Target, an RNA-binding protein from Burkholderiales: MYPGRPRSARESIDEDVSTAVLFLPLKGFYFDEIRAGRKPEEFRLETDHWRKRLVGRHYDFVLMTRGYPRADDFRRQLLVPWRGYVPRTITHPHFGIDPVAVFAIDVGGQPQPDSLIAAIRFPSASAQCALACRR

Starting antibody Fv, numbered sequentially along each chain: VH: EVQLVQSGAEVKKPGASVKVSCKASGYTLTDWFMHWVRQAPGQGLEWIGYIDPEDGPTTYARKFQGRVTMTADTSTSTVYMELSSLRSEDTAVYYCARKQLPPGPGLDYWGQGTLVTVSS VL: DVQVTQSPSSLSASVGDRVTITCRSSQSLNIGGDQNLLSWYLHKPGKAPQLLIYEATSRASGVPDRFSGSGSGTDFTLTISSLQPEDFATYYCQQMLLAPLTFGQGTKVEIK

Backbone model:
């Protein structure tokens, strides 16, 4: 809360707040599985990088990409609401026979329209208003 | 140890094509993206594009779209970049560079570079 | 396309000097959690570029601690706290958020 701000400016405070987006470039197979709805969680090893990005953090959206597409290549971008993560210990043949600690990021939320991806990638007054109204 | 070894220097005439190879060792090629970057004489670094060697998807900078093709041969752990319709301004040192699994470090290992000279 | 602009284009410095180089992006590079997809490289003629800093602030493996990165959103800085003889080179920033993954124009650090 910002002391001293007028009440009308208070109604616009959320419009000035930057949208927090967790960016996840993916290998094509996993991207395709998530978009198809067959893969509701994306795993990441519990590393210092992922602890910094997930523990104690709040996001509005997860933006997943199939590799590194151009901003206007919406077919290779997928935006879903942030729905959190769950720490797990899993055994996976790719990591050997020992259990490993992972973050299981919930990526099964409703895909968002391309216009919202565009608003995140190409901010303007109209696009920023659309992002703020969704909060 | 990770190594990226590129093919040797090439001299080409305008209008020709060049195919530069980048052989990877010390890691599993298909687990990483491979990027290509060039530097023309007296100029800065310029990103050309990348390939995912696992299944072949590419993205190229618009400047090169239609003239560049990147491919991978997983059986030889080699990535190729072919640039066609060469012009004198394509004279440059061409680098391959891998990116650690995303998100993570930037381009951490680079090839030694391949000089391509385009002259009549 | 995301543009990244470095300044200065060149500078002269002596061994032991503190050097700062800035990089400005035409749009925010924030990917959440105070992480920004901005890398810094060192490049010497006849050698491949060397990664110094990734995600704006993280030092790459084997890079001396005199190199540090800072900044967020659109404004980023590479600092060399005490310039060494091997640090005379050209430095590049690169945005890693959106293809094309553009480089800055470069900053040449020369011996005074």
């Amino acid at each position: 809360m910002y002391p001293g701000r007028p009440r009308s400016a208070r109604e616009s405070i959320d419009e000035d707040v930057s949208t927090a987006v967790l960016f996840l470039p993916l290998k094509g197979f996993y991207f395709d599985e998530i978009r198809a709805g067959r893969k509701p969680e994306e795993f990441r090893l519990e590393t210092d990088h992922w602890r910094k990005r997930l523990v104690g953090r709040h996001y509005d959206f997860v933006l997943m990409t199939r590799g590194y597409p151009r901003a206007d290549d919406f077919r290779r971008q997928l935006l879903v609401p942030w729905r959190g993560y769950v720490p797990r210990t899993i055994t996976h043949p790719h990591f050997g026979i020992d259990p490993v600690a992972v973050f299981a990021i919930d990526v099964g939320g409703q895909p968002q329209p391309d216009s919202l991806i565009a608003a995140i990638r190409f901010p303007s007054a109209s696009a920023q208003c659309a992002l703020a109204c969704r909060r | 140890e990770v190594q990226l070894v590129q093919s040797g220097a090439e001299v080409k005439k305008p209008g020709a094509s060049v195919k530069v190879s980048c052989k990877a060792s010390g890691y599993t090629l298909t687990d990483w993206f491979m990027h290509w970057v060039r530097q023309a004489p007296g100029q800065g670094l310029e990103w050309i594009g990348y390939i995912d060697p696992e299944d072949g998807p590419t993205t190229y900078a618009r400047k090169f779209q239609g003239r560049v093709t990147m491919t991978a041969d997983t059986s030889t752990s080699t990535v190729y970049m072919e640039l066609s319709s060469l012009r004198s301004e394509d004279t440059a040192v061409y680098y391959c560079a891998r990116k650690q699994l995303p998100p993570g470090p930037g381009l951490d290992y680079w090839g030694q570079g391949t000089l391509v000279t385009v002259s009549s | 396309d995301v543009q990244v602009t470095q300044s200065p284009s060149s500078l002269s410095a002596s061994v032991g000097d503190r050097v700062t180089i800035t990089c400005r992006s035409s749009q925010s590079l924030n990917i959440g959690g105070d992480q920004n997809l901005l890398s810094w490289y060192l490049h010497k003629p006849g050698k491949a570029p060397q990664l110094l800093i990734y995600e704006a602030t993280s030092r790459a493996s084997g890079v001396p601690d005199r190199f540090s990165g800072s900044g967020s959103g659109t404004d980023f800085t590479l600092t060399i706290s005490s310039l060494q003889p091997e640090d005379f080179a050209t430095y590049y920033c690169q945005q890693m958020l959106l293809a094309p993954l553009t480089f800055g124009q470069g900053t040449k650090v020369e011996i005074k």

All structures and effects described here came from computational prediction and may not reflect real binding.

## Design 1: heavy P103E

Predicted binding after heavy P103E was about the same. This CDR-H3 proline had rested against target P25, W50 and R53. Glutamate kept only W50 but hydrogen-bonded to it, perhaps an even trade. The starting sequence remained the best design so far.

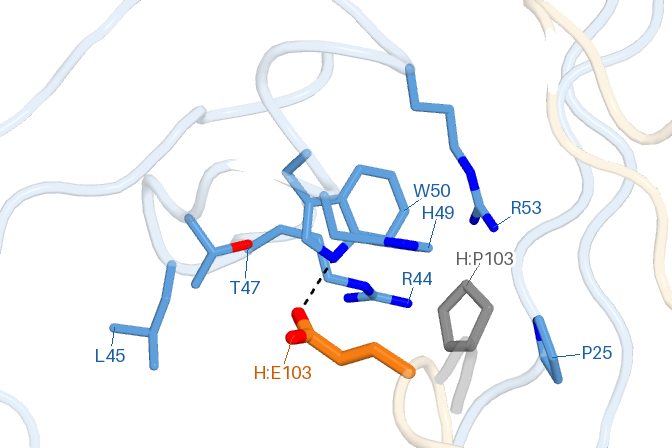
Heavy P103E, with the old side chain gray, the new one orange, and target residues including P25, W50 and R53 blue. The close-ups each come from a single predicted structure, whose polar contacts are dashed; a bond that most other predictions lack is treated as absent in the text.

## Design 2: heavy P102W

With heavy P102W, predicted affinity decreased relative to the best design so far. Proline had touched target P25, whereas tryptophan lay against target R44 and W50. Its bulk or freer backbone may have disturbed CDR-H3, and it was dropped.

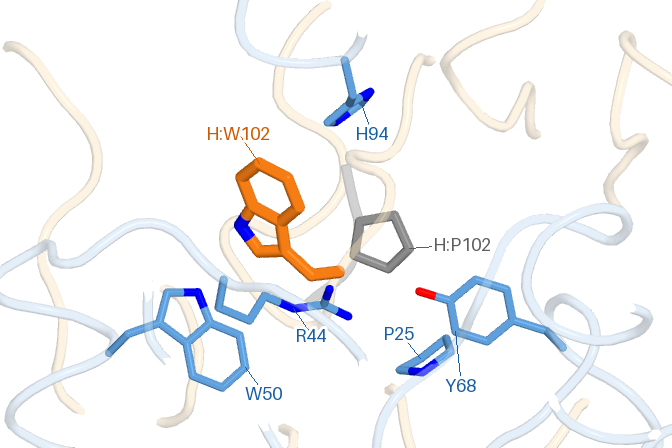
Heavy P102W beside target P25, R44 and W50.

## Design 3: heavy Y50D and light G32I

The binder bearing heavy Y50D and light G32I was predicted to stick far worse. Heavy Y50 in CDR-H2 had packed against target Y68 and hydrogen-bonded to its backbone, while light G32 in CDR-L1 had grazed target V21 and Y59. The variant could not be placed reliably, so its contacts were unknown. Losing the ring or crowding the glycine site could each have been responsible. Neither mutation was kept.

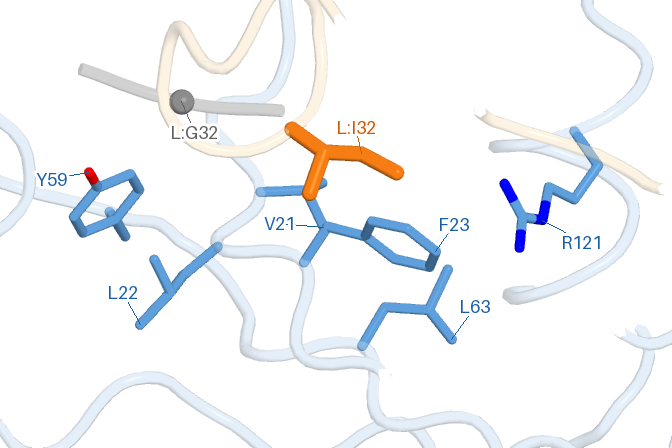
Light G32I overlaid on the earlier design's pose, near target V21, F23 and Y59.

## Design 4: heavy F33L

Heavy F33L made predicted binding weaker. The CDR-H1 phenylalanine had spanned target K27, G67 and Y68, but leucine reached only Y68. Heavy D52 also lost its packing against target K27. A flat ring probably covered this surface better, and phenylalanine stayed.

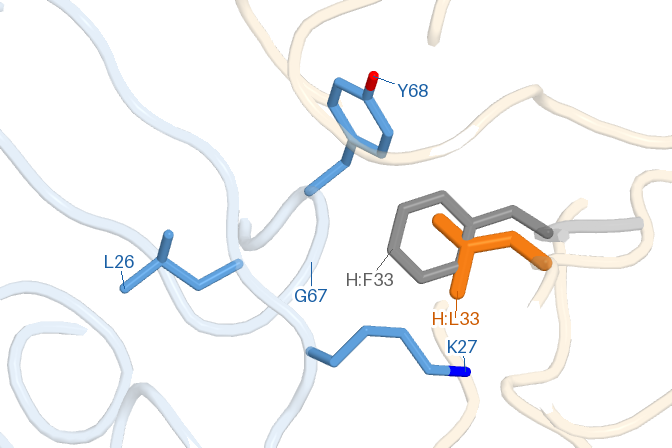
Heavy F33L with target K27, G67 and Y68.

## Design 5: heavy K99D

Modelled binding after heavy K99D was stronger. Lysine in CDR-H3 had simply leaned on target Y68. Aspartate kept that contact and added a hydrogen bond, plausibly because a carboxylate suits a tyrosine hydroxyl. Nearby, heavy P105 met target Y68, heavy P102 left target P25, and heavy P103 exchanged packing on target W50 for a backbone hydrogen bond to target H49. This became the best design so far.

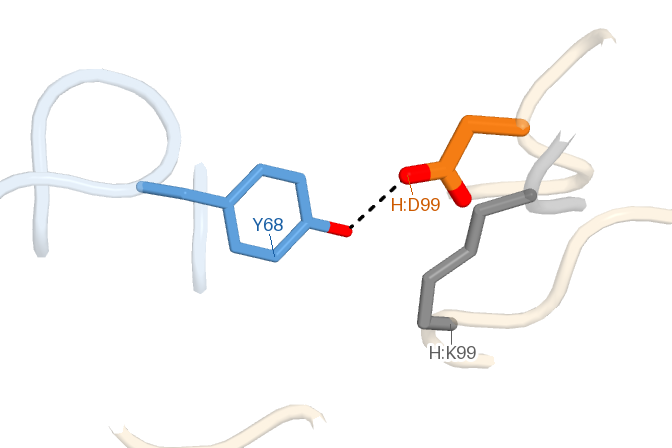
Heavy K99D next to target Y68.

## Design 6: heavy F33H

With heavy F33H, computed affinity roughly matched the best design so far. Histidine held target K27 but gave up G67 and Y68. Since leucine had fared worse, an aromatic ring or the contact with target K27 may have been what mattered. The mutation was not carried forward.

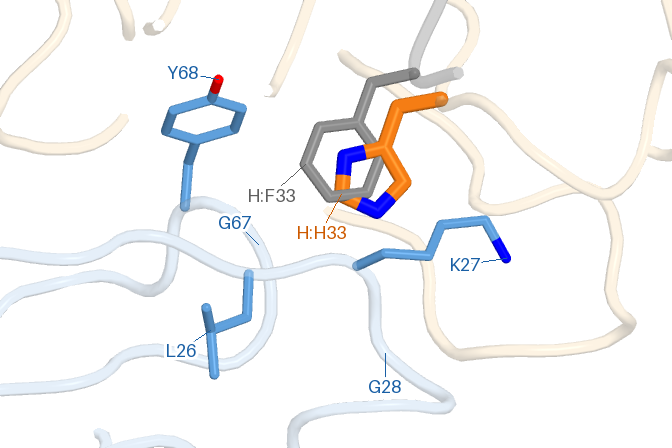
Heavy F33H with target K27, G67 and Y68.

## Design 7: heavy D31F

The binder bearing heavy D31F was expected to stick about as well as the best design so far. Aspartate in CDR-H1 had touched target H94, and phenylalanine extended this to P93, while light L98 lost target R121. The extra nonpolar contact brought no net benefit, so aspartate stayed.

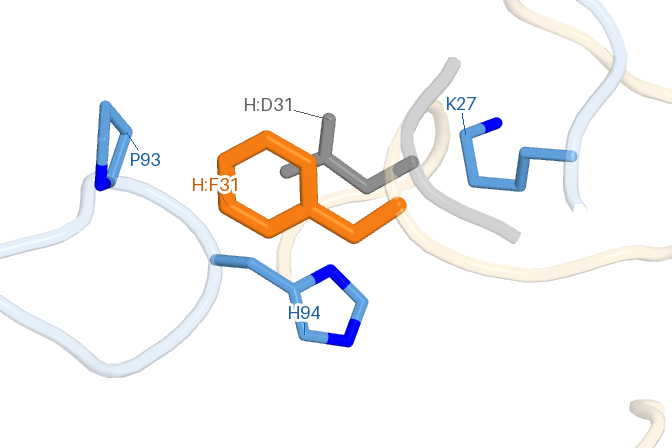
Heavy D31F near target K27, P93 and H94.

## Design 8: light N30Q

Light N30Q weakened predicted binding and was dropped. Neither amide at this CDR-L1 position engaged the target consistently. Light L98 lost target R121, but that had also happened without penalty in designs 6 and 7, so the contacts did not explain the result.

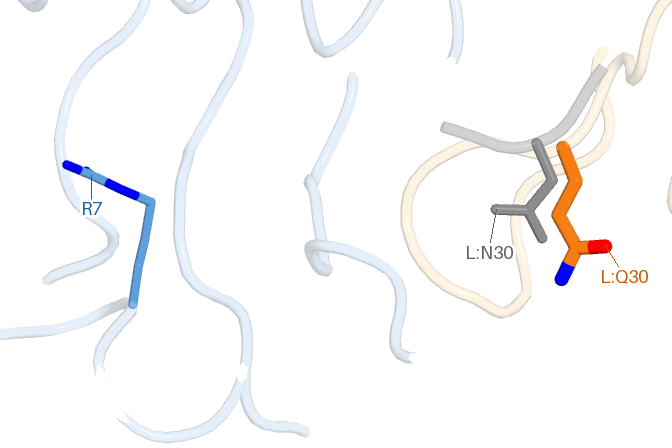
Light N30Q with target R7.

## Design 9: heavy P103E

Predicted binding after heavy P103E, now alongside heavy D99, was stronger. Proline had offered a backbone hydrogen bond to target H49. Glutamate packed against target T47 and H49, hydrogen-bonded to T47, and bonded through its backbone to target W50. Heavy L101 also reached target Y68, and backbone hydrogen bonds linked heavy P102 to target R44 and light G32 to target V21.

The same mutation had been neutral in design 1, suggesting that heavy D99 had positioned the loop to use it. This became the best design so far.

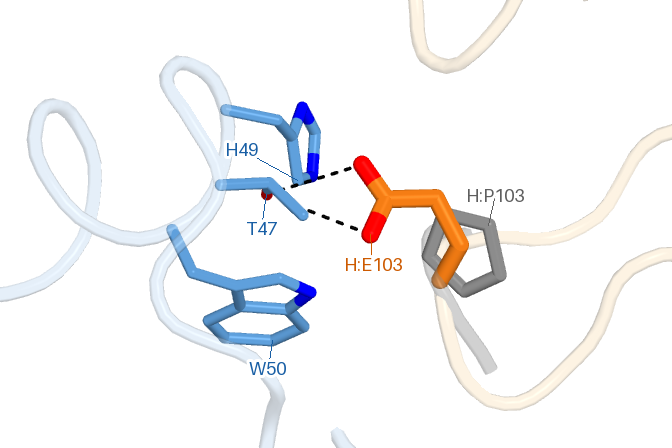
Heavy P103E among target T47, H49 and W50.

## Design 10: heavy P57D and light L98Q

With heavy P57D and light L98Q, predicted affinity increased. The CDR-H2 proline had only brushed target R66, whereas aspartate formed salt bridges with target R66 and R76. In CDR-L3, leucine's packing against target A71 gave way to glancing glutamine contacts. Light D1 also paired with target R70. Charge pairing seemed the likelier cause, but neither mutation was tested alone. Both joined the best design so far.

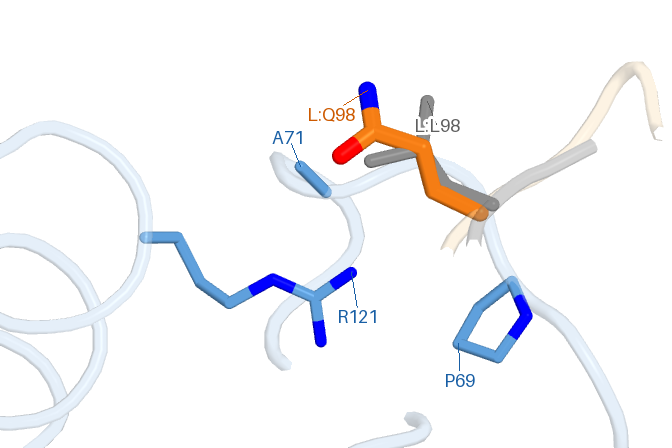
Light L98Q near target P69, A71 and R121.

## Design 11: light A99W

The binder bearing light A99W was predicted to stick about equally well. Alanine in CDR-L3 had paired backbone to backbone with target P69. Tryptophan lay against target P69 and R70, with backbone hydrogen bonds to Y68 and R70. Heavy F33 and H35 lost target Y68, however, possibly cancelling the gain. Alanine was retained.

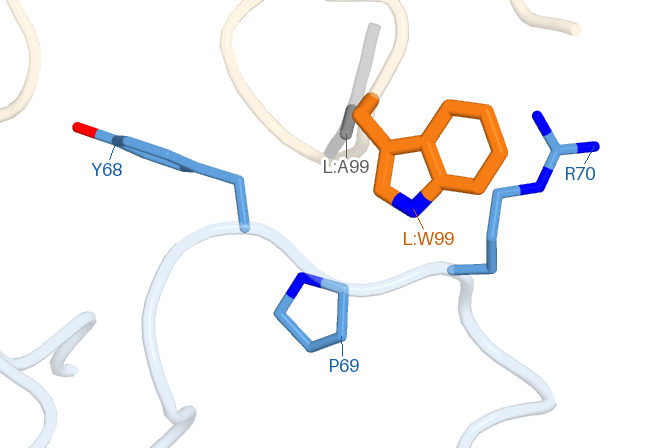
Light A99W along target Y68, P69 and R70.

## Design 12: heavy P105S and light G33D

Together, heavy P105S and light G33D made modelled binding weaker. Serine in CDR-H3 kept proline's contact with target Y68 and added a hydrogen bond. Aspartate in CDR-L1, like glycine, only skimmed the target. Hydrogen bonds from heavy E103 to target T47 and from light G32 to target A20 disappeared. Either mutation might have altered its loop's shape, and both were discarded.

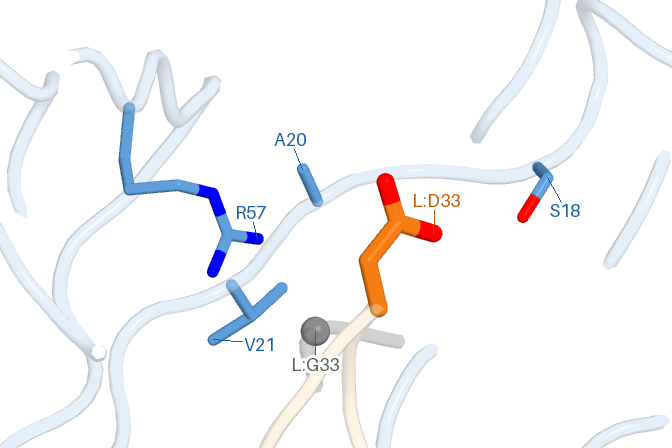
Light G33D near target A20, V21 and R57.

## Design 13: light P100L

Computed binding after light P100L was essentially unchanged. The CDR-L3 proline had scarcely reached target R70, and leucine made no lasting contact, suggesting a peripheral side chain. Proline stayed.

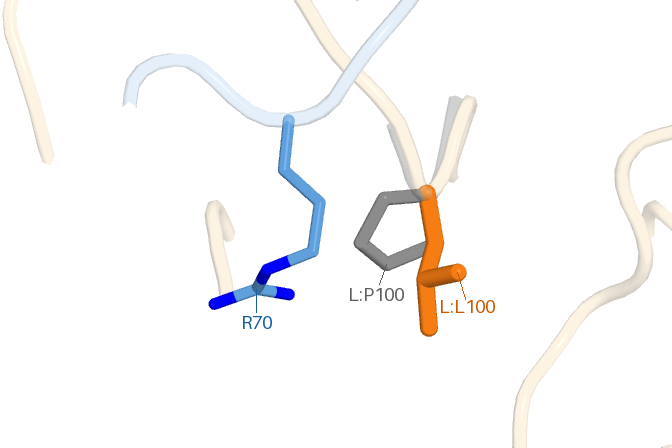
Light P100L with target R70.

## Design 14: heavy L101V

With heavy L101V, predicted affinity was about level with the best design so far. Leucine in CDR-H3 had bridged target P25 and Y68, while the shorter valine reached only P25. Heavy P105 gained contact with target P25, perhaps compensating. Leucine was kept.

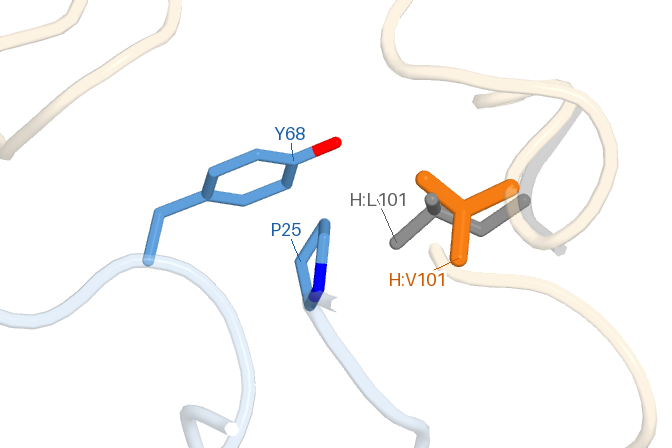
Heavy L101V with target P25 and Y68.

## Best design and what the target favored

Design 10 was best overall and was predicted to bind far better than the start. It carried heavy P57D, K99D and P103E, plus light L98Q.

Final sequence: VH: EVQLVQSGAEVKKPGASVKVSCKASGYTLTDWFMHWVRQAPGQGLEWIGYIDPEDGDTTYARKFQGRVTMTADTSTSTVYMELSSLRSEDTAVYYCARDQLPEGPGLDYWGQGTLVTVSS VL: DVQVTQSPSSLSASVGDRVTITCRSSQSLNIGGDQNLLSWYLHKPGKAPQLLIYEATSRASGVPDRFSGSGSGTDFTLTISSLQPEDFATYYCQQMLQAPLTFGQGTKVEIK

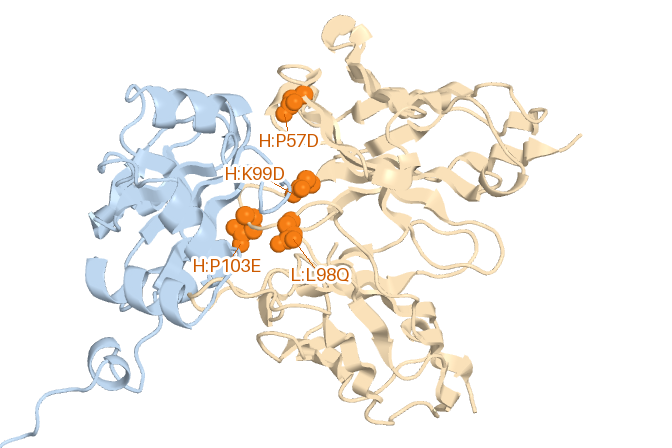
The final complex, with the target pale blue, the binder pale orange and side chains differing from the start as orange spheres.

The predictions favored surrounding target Y68 with rings at heavy 33, 35 and 50 and a hydrogen-bonding aspartate at heavy 99. With that aspartate present, they preferred glutamate at heavy 103, facing target T47.

In the favored design, acidic side chains met the target's basic ones: heavy D52 and E54 at target K27, heavy D55 and D57 at the target R66 and R76 patch, and light D34 at target R53 and R57. Nonpolar light I31, L37 and L97 covered target F23. Support for these came from modelled contacts, without isolated mutations.

The predictions disfavored leucine at heavy 33, tryptophan at heavy 102 and glutamine at light 30. They also favored keeping heavy Y50 and P105 and light G32 and G33, although these were changed only in pairs. Larger nonpolar side chains at heavy 31, light 99 and light 100 offered no predicted advantage.